# Design review: an antibody Fv against a JAB domain-containing protein

The target was a JAB domain-containing protein from an uncultured Duncaniella species, possibly one domain of a longer chain. Its binding site consisted largely of loops, including the C-terminal tail, with neighbouring parts of helices and strands.

Target sequence: MKSYNIPIVKMIYVSDNYDMPQLKCSKDAFKAFRNSYDDGEIGMQEFFKVAYLNRANKLIGIHTVSIGGTASTVVDIKILLSGALTAKAESIMLCHNHPSGNRRPSCMDDNLTKKIVSAAALFEMKVLDHIIITPDPKAYYSYADEGKI

Starting Fv: VH: DVQLQESGPSLVKPSQTLSLTCSVTGDTSASDQNSWIRKFPGNRLEYMGYVSLDGSTFYNPSLKSRISITRDTSKNQYYLDLNSVTTEDTATYYCANSSFRYWGQGTLVTVSA VL: DIVLTQSPATLSVTPGNSVSLSCRASQSVRRDLHWYQQKSHESPRLLIKYVTWLLSGIPSRFRGRGRGTRFRLSINSVETEDFGMYFCQQVRKQLLTFGGGTKLEIK

Binder residues carry H: for the heavy chain or L: for the light chain, and target residues have no prefix. Numbering is sequential along each chain and follows no antibody scheme. All structures and binding effects were computed, and would need experiments to confirm them.

In the starting model, CDR-H3 lay against Asp145 to Gly147, and CDR-L2 covered a patch around Cys25, Met93 and Leu128. Salt bridges reached Glu90, Lys114, Glu124 and Lys126. Each variant was built on, and compared with, the best design up to that point, called the parent sequence.

## 1. L:R31I and L:L55E

With L:R31I and L:L55E in place, the binder was predicted to match the parent sequence, and neither was kept. In CDR-L1, L:Arg31 had hydrogen-bonded to the Arg55 backbone, whereas the nonpolar isoleucine rested against Lys126. In CDR-L2, L:Leu55 had grazed Ala144 and Asp145, and glutamate found no lasting partner. Backbone hydrogen bonds to the target's tail were both gained and lost, perhaps cancelling out.

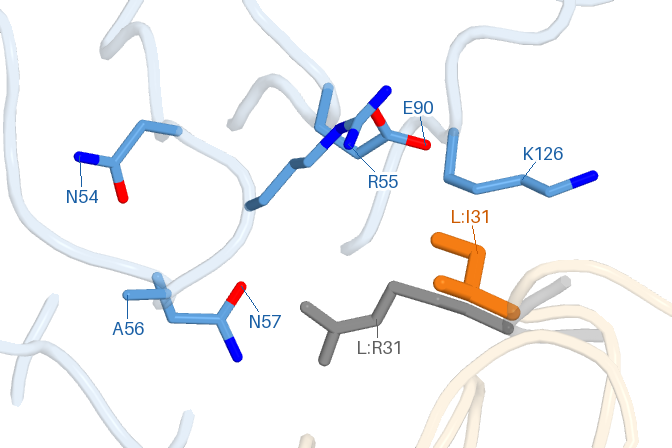
L:R31I near Arg55 and Lys126, with the old side chain gray, the new one orange and target residues blue. These views use one predicted model apiece and draw its polar contacts as dashes; a bond that most other predictions lack is treated as absent in the text.

## 2. L:R31K and L:Q94L

Relative to the parent sequence, L:R31K with L:Q94L kept predicted affinity at baseline, and the pair was set aside. Lysine, also a positively charged donor, preserved the hydrogen bond to the Arg55 backbone. Neither glutamine nor leucine at L:94 in CDR-L3 engaged the target steadily. A new salt bridge from framework L:Arg67 to Glu90 brought no evident benefit.

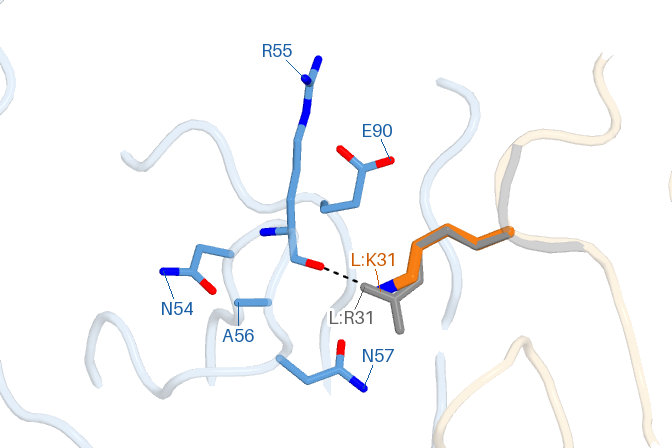
L:R31K beside Arg55, Asn57 and Glu90.

## 3. L:W53M

Introduced into CDR-L2, L:W53M compromised predicted affinity and was dropped. The tryptophan had spread across Leu23, Lys24, Cys25, Ala29, Met93 and Leu128, but methionine no longer reached Leu23 or Ala29. A slim, flexible chain probably filled this largely hydrophobic patch less well than a flat ring. A salt bridge gained between H:Asp27 and Arg104 did not make up the difference.

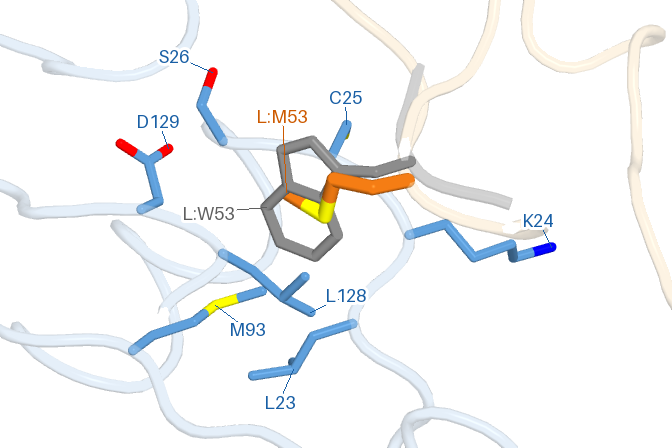
L:W53M among Leu23, Cys25, Met93 and Leu128.

## 4. H:Y102M

Carrying H:Y102M, the binder was predicted to fall far short of the parent sequence, so tyrosine stayed. This CDR-H3 residue had leaned on Glu146 and hydrogen-bonded to its backbone. The methionine variant could not be placed reliably on the target, leaving no new contacts to explain the loss.

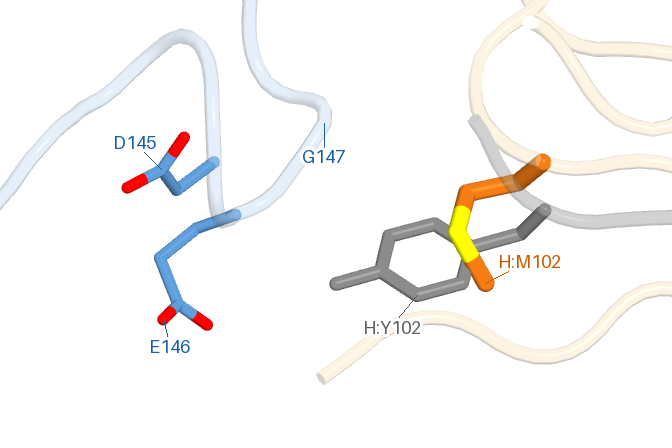
H:Y102M with Asp145, Glu146 and Gly147.

## 5. H:D32E and L:L54F

Against the parent sequence, H:D32E with L:L54F raised predicted affinity, and both were carried forward. In CDR-H1, glutamate kept the salt bridge that aspartate had made with Lys114. In CDR-L2, phenylalanine kept the main-chain hydrogen bond to the Lys24 backbone, which needs no particular side chain. These unchanged contacts did not explain the gain, and neither substitution could be credited alone.

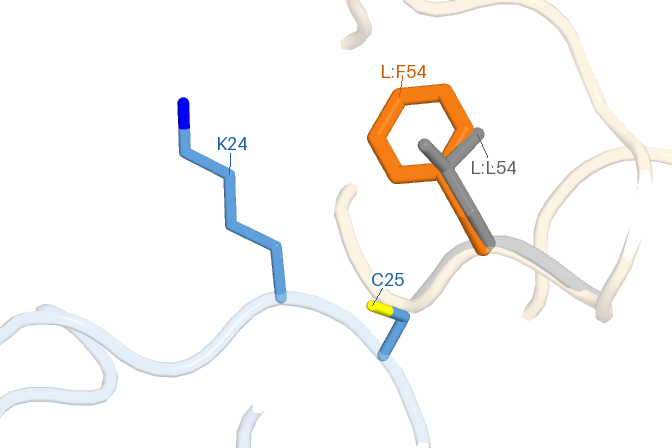
L:L54F next to Lys24 and Cys25.

## 6. L:R30I and L:R92H

Introduced together, L:R30I and L:R92H conserved predicted affinity and were not retained. L:Arg30 in CDR-L1 had formed salt bridges with Glu90 and Glu124, and L:Arg92 in CDR-L3 with Glu124. Neither replacement held a stable contact. Such bridges may add little where water competes for the charges, and L:Arg31 may have compensated by settling against Glu90 and bonding to its backbone.

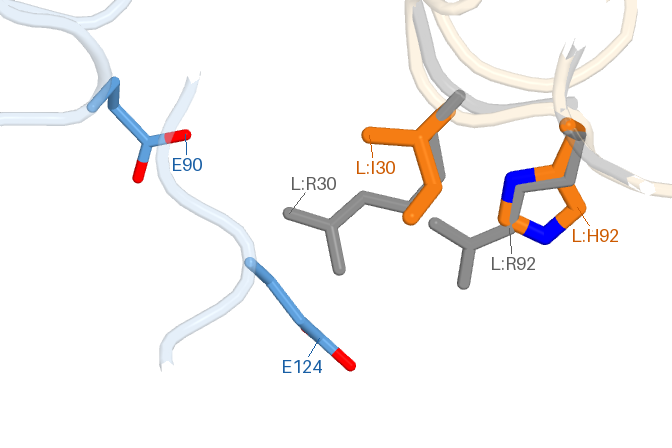
L:R30I and L:R92H with Glu90 and Glu124.

## 7. L:R31S and L:L55H

With L:R31S and L:L55H in place, the modelled binder underperformed the parent sequence, and both were discarded. L:Arg31, which in this parent hydrogen-bonded to Asn57, gave way to a serine bonded to Lys126. Histidine sat against Asp145, where leucine had only brushed Ala144 and Asp145. Both new residues found partners, so the contacts offered no clear cause for the loss.

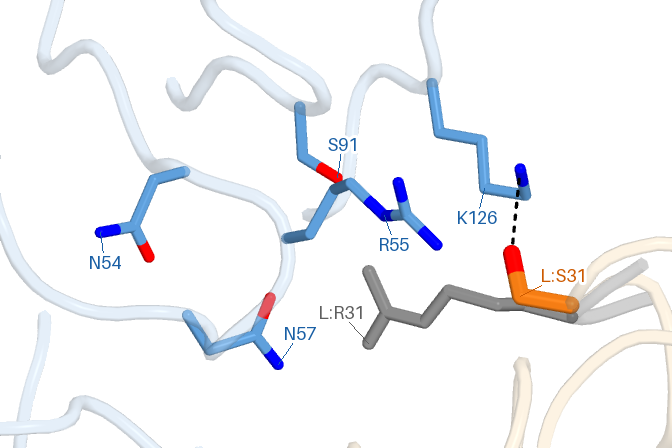
L:R31S near Asn57, Ser91 and Lys126.

## 8. L:T52Y and L:W53S

Compared with the parent sequence, L:T52Y with L:W53S lowered predicted affinity sharply and was rejected. At L:52 in CDR-L2, tyrosine exchanged threonine's hydrogen bond to Asn57 for packing along Arg55, Ala56 and Asn57. L:Ser53 bonded to Asn57 instead, but tryptophan's coverage of Leu23 to Cys25, Met93 and Leu128 vanished. Uncovering that patch was a likely cause, consistent with variant 3, although the bulky tyrosine may have contributed.

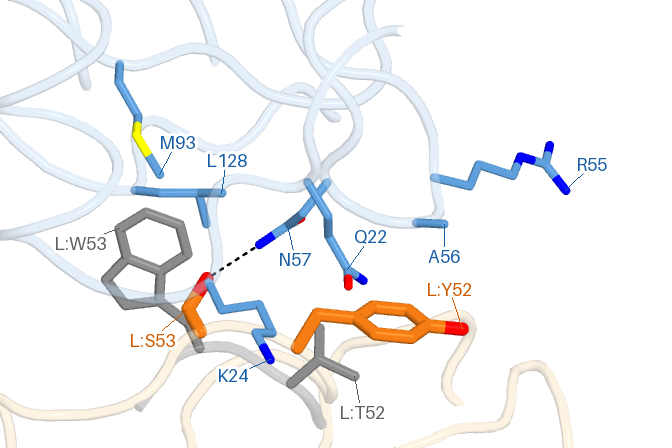
L:T52Y and L:W53S with Ala56, Asn57, Met93 and Leu128.

## 9. L:T52L

Introduced alone, L:T52L improved predicted affinity and entered the parent sequence. Leucine gave up the hydrogen bond to Asn57 and nestled against Ala56 and Asn57, while neighbouring L:Trp53 gained contact with Asp129. Nonpolar packing here seemed to be worth more than a hydrogen bond that water could equally supply.

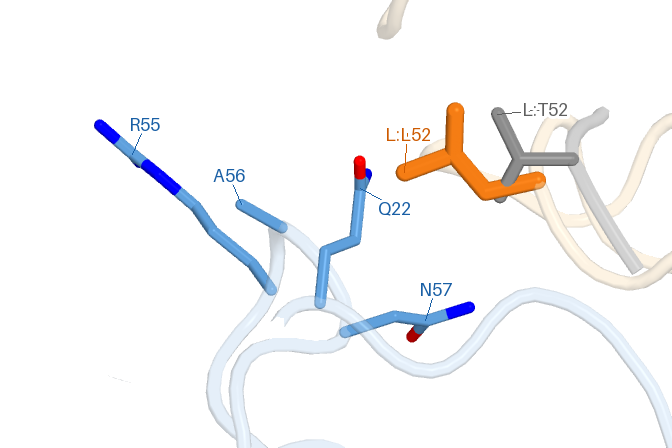
L:T52L beside Ala56 and Asn57.

## 10. H:Y102I and L:W53Y

With H:Y102I and L:W53Y, the binder was predicted to outbind the parent sequence, and both were adopted. L:Tyr53 lost Leu23 but kept the rest of tryptophan's packing, adding hydrogen bonds to Asp129 and the Ser26 backbone. H:Ile102 lost the bond to the Glu146 backbone and only skimmed that residue. Elsewhere, H:Arg101 closed against Asp145 and L:Leu55 against Ala144.

A ring tipped with a hydroxyl plausibly suited a hydrophobic patch with a polar rim, but the gain belonged to the pair. The result also suggested that the loss in variant 4 involved more than the missing H:Tyr102 contacts.

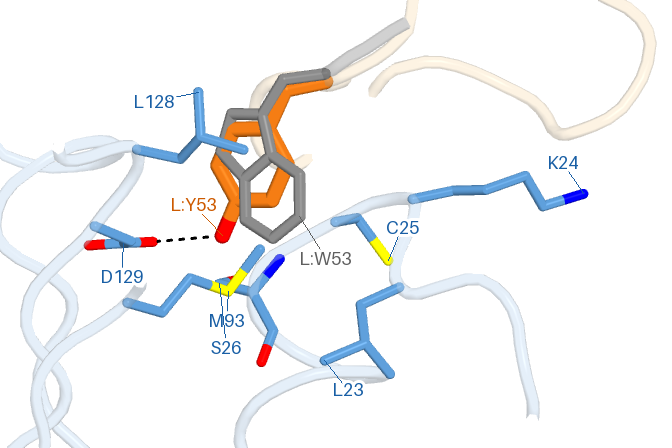
L:W53Y among Ser26, Met93, Leu128 and Asp129.

## 11. L:R92K

With the parent sequence as the baseline, L:R92K left predicted affinity about level, and arginine stayed. The shorter lysine kept the positive charge but reduced the Glu124 salt bridge to a glancing contact. As in variant 6, that bridge looked dispensable.

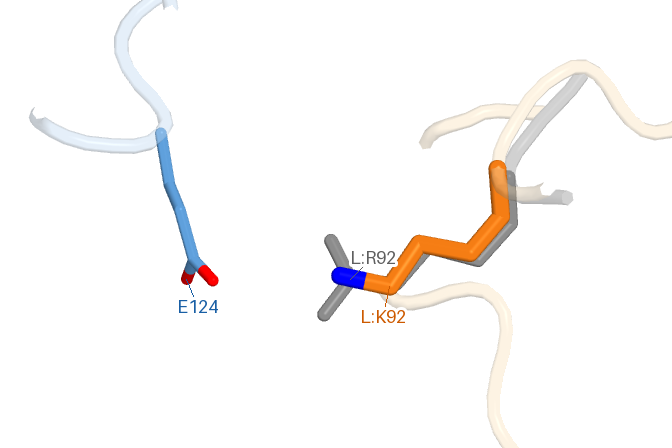
L:R92K with Glu124.

## 12. L:R30K and L:F54A

Made together, L:R30K and L:F54A conserved computed affinity and were not carried forward. Lysine maintained arginine's salt bridge to Glu124. Alanine kept the backbone hydrogen bond with Lys24 but lost the ring's packing there, and L:Tyr53 slipped off Leu128. A large side chain at L:54 therefore appeared unnecessary in this setting.

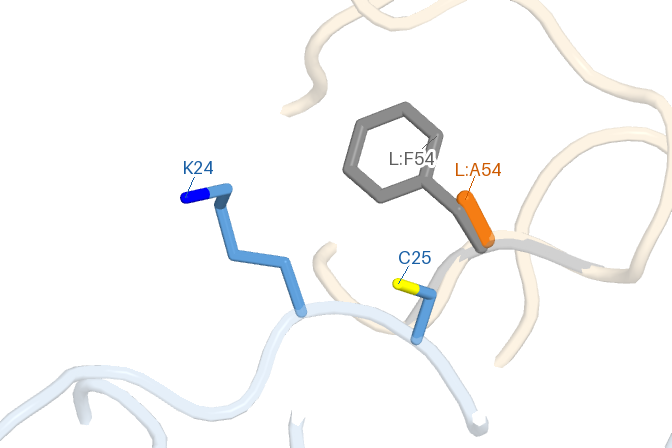
L:F54A next to Lys24 and Cys25.

## 13. L:Y53F

With L:Y53F in place, the binder was expected to match the parent sequence, which kept its tyrosine. Removing the hydroxyl eliminated the hydrogen bonds to Ser26 and Asp129, yet the ring held its packing and also reached Ala144. Nearby, L:Ser56 gained a hydrogen bond to Asp145, while L:Leu52 and L:Leu55 lost some packing. The ring seemed to matter more than its hydroxyl.

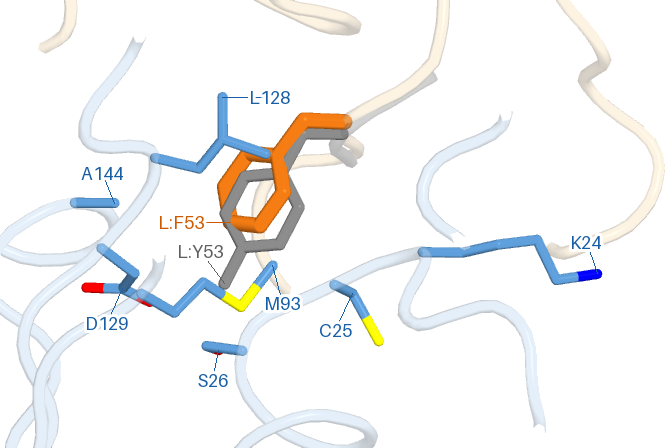
L:Y53F among Ser26, Met93, Asp129 and Ala144.

## 14. L:Y50L

Set against the parent sequence, L:Y50L held predicted affinity at baseline and was not kept. This CDR-L2 tyrosine had lain across Lys126 and Leu128, while leucine reached only Lys126. H:Ala30 also gained contact with Lys148. A sizeable aliphatic side chain apparently served about as well as the ring.

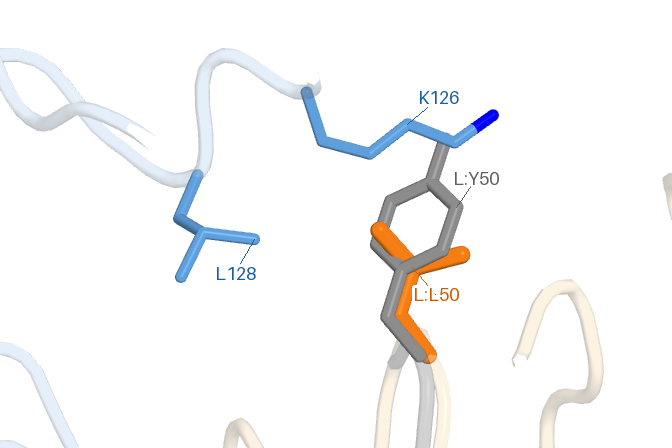
L:Y50L beside Lys126 and Leu128.

## 15. H:E32K and L:Y50V

Introduced as a pair, H:E32K and L:Y50V severely compromised predicted affinity and were dropped. H:Lys32 lost the salt bridge to Lys114 and found no other steady partner. L:Val50 retained Leu128 but not Lys126. Repulsion from Lys114, lost packing along Lys126, or both could have been responsible.

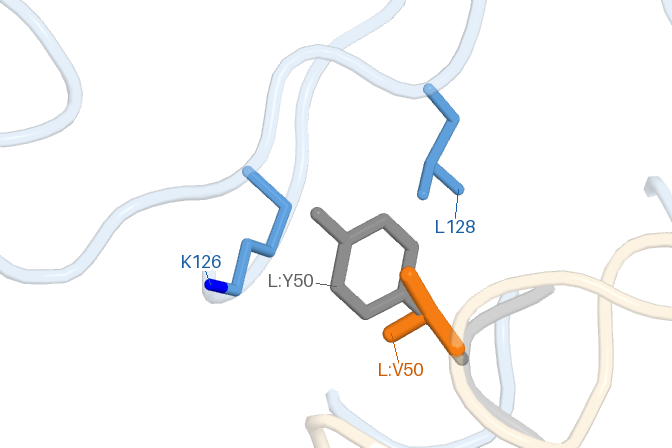
L:Y50V beside Lys126 and Leu128.

## 16. L:Y50R and L:Y53W

Bearing L:Y50R and L:Y53W, the binder was predicted to underperform the parent sequence by a wide margin, and neither was retained. L:Arg50 lost Leu128 and placed a positive charge against Lys126, whose salt bridge with L:Asp32 disappeared. Tryptophan covered its patch but lacked tyrosine's hydrogen bonds, and packing by H:Arg101 on Asp145 and L:Leu55 on Ala144 was lost. Since tryptophan had served in earlier parents, charge repulsion was the likelier explanation, though it was not isolated.

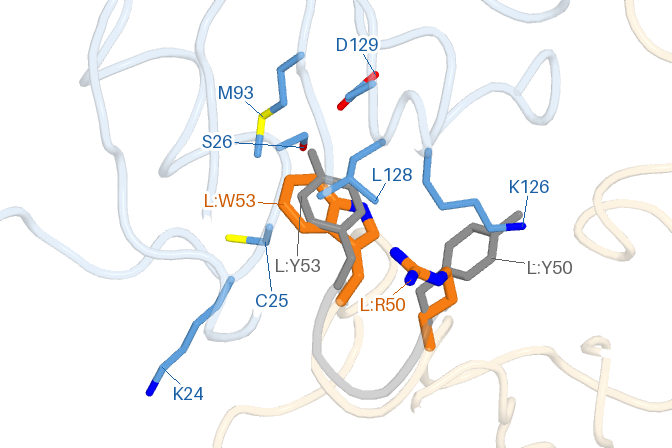
L:Y50R and L:Y53W with Met93, Lys126, Leu128 and Asp129.

## 17. H:E32L

Relative to the parent sequence, H:E32L kept predicted affinity at baseline, and glutamate remained. Leucine made no persistent contact, so the Lys114 salt bridge seemed expendable. Its loss alone was thus unlikely to explain variant 15, leaving the charge reversal, the valine or their combination.

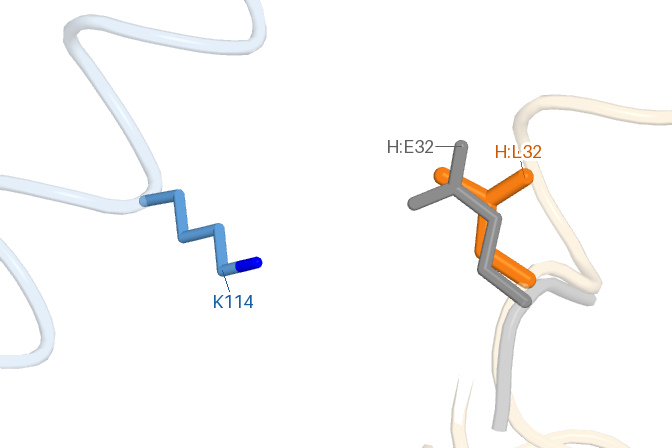
H:E32L with Lys114.

## The final design

Variant 10 was the best overall, combining H:D32E, H:Y102I, L:T52L, L:W53Y and L:L54F. It was predicted to bind far better than the starting Fv, and its interface was modelled with confidence.

Final Fv: VH: DVQLQESGPSLVKPSQTLSLTCSVTGDTSASEQNSWIRKFPGNRLEYMGYVSLDGSTFYNPSLKSRISITRDTSKNQYYLDLNSVTTEDTATYYCANSSFRIWGQGTLVTVSA VL: DIVLTQSPATLSVTPGNSVSLSCRASQSVRRDLHWYQQKSHESPRLLIKYVLYFLSGIPSRFRGRGRGTRFRLSINSVETEDFGMYFCQQVRKQLLTFGGGTKLEIK

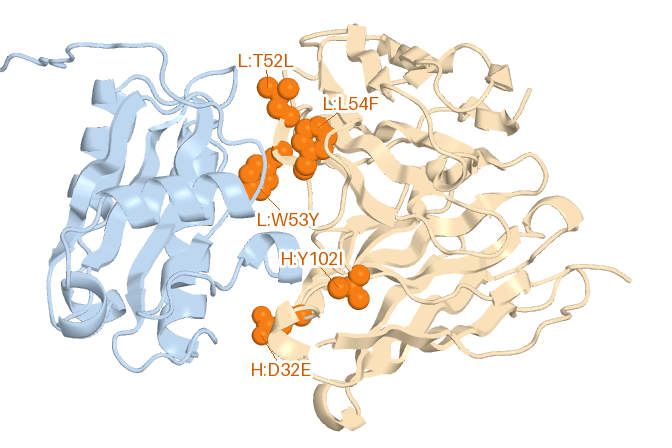
The final complex, with the target pale blue, the binder pale orange and side chains that differ from the start as orange spheres.

## What the target wanted from a binder

The predictions chiefly favored close packing by CDR-L2: an aromatic ring at L:53 over Lys24, Cys25, Met93 and Leu128, with tyrosine and phenylalanine about equal, and leucine at L:52 against Ala56 and Asn57. Either tyrosine or leucine suited L:50 beside Lys126. CDR-H3 held the backbone of the target's tail through H:Asn97, H:Ser99 and H:Arg101, although these were never varied.

The models tolerated losing the salt bridges at H:32, L:30 and L:92, and shrinking L:54. They disfavored methionine at L:53 and especially at H:102, where tyrosine and isoleucine were both accommodated. On the weaker evidence of paired substitutions, they also argued against serine at L:53, positive charges facing Lys114 or Lys126, and the combination of L:Ser31 with L:His55.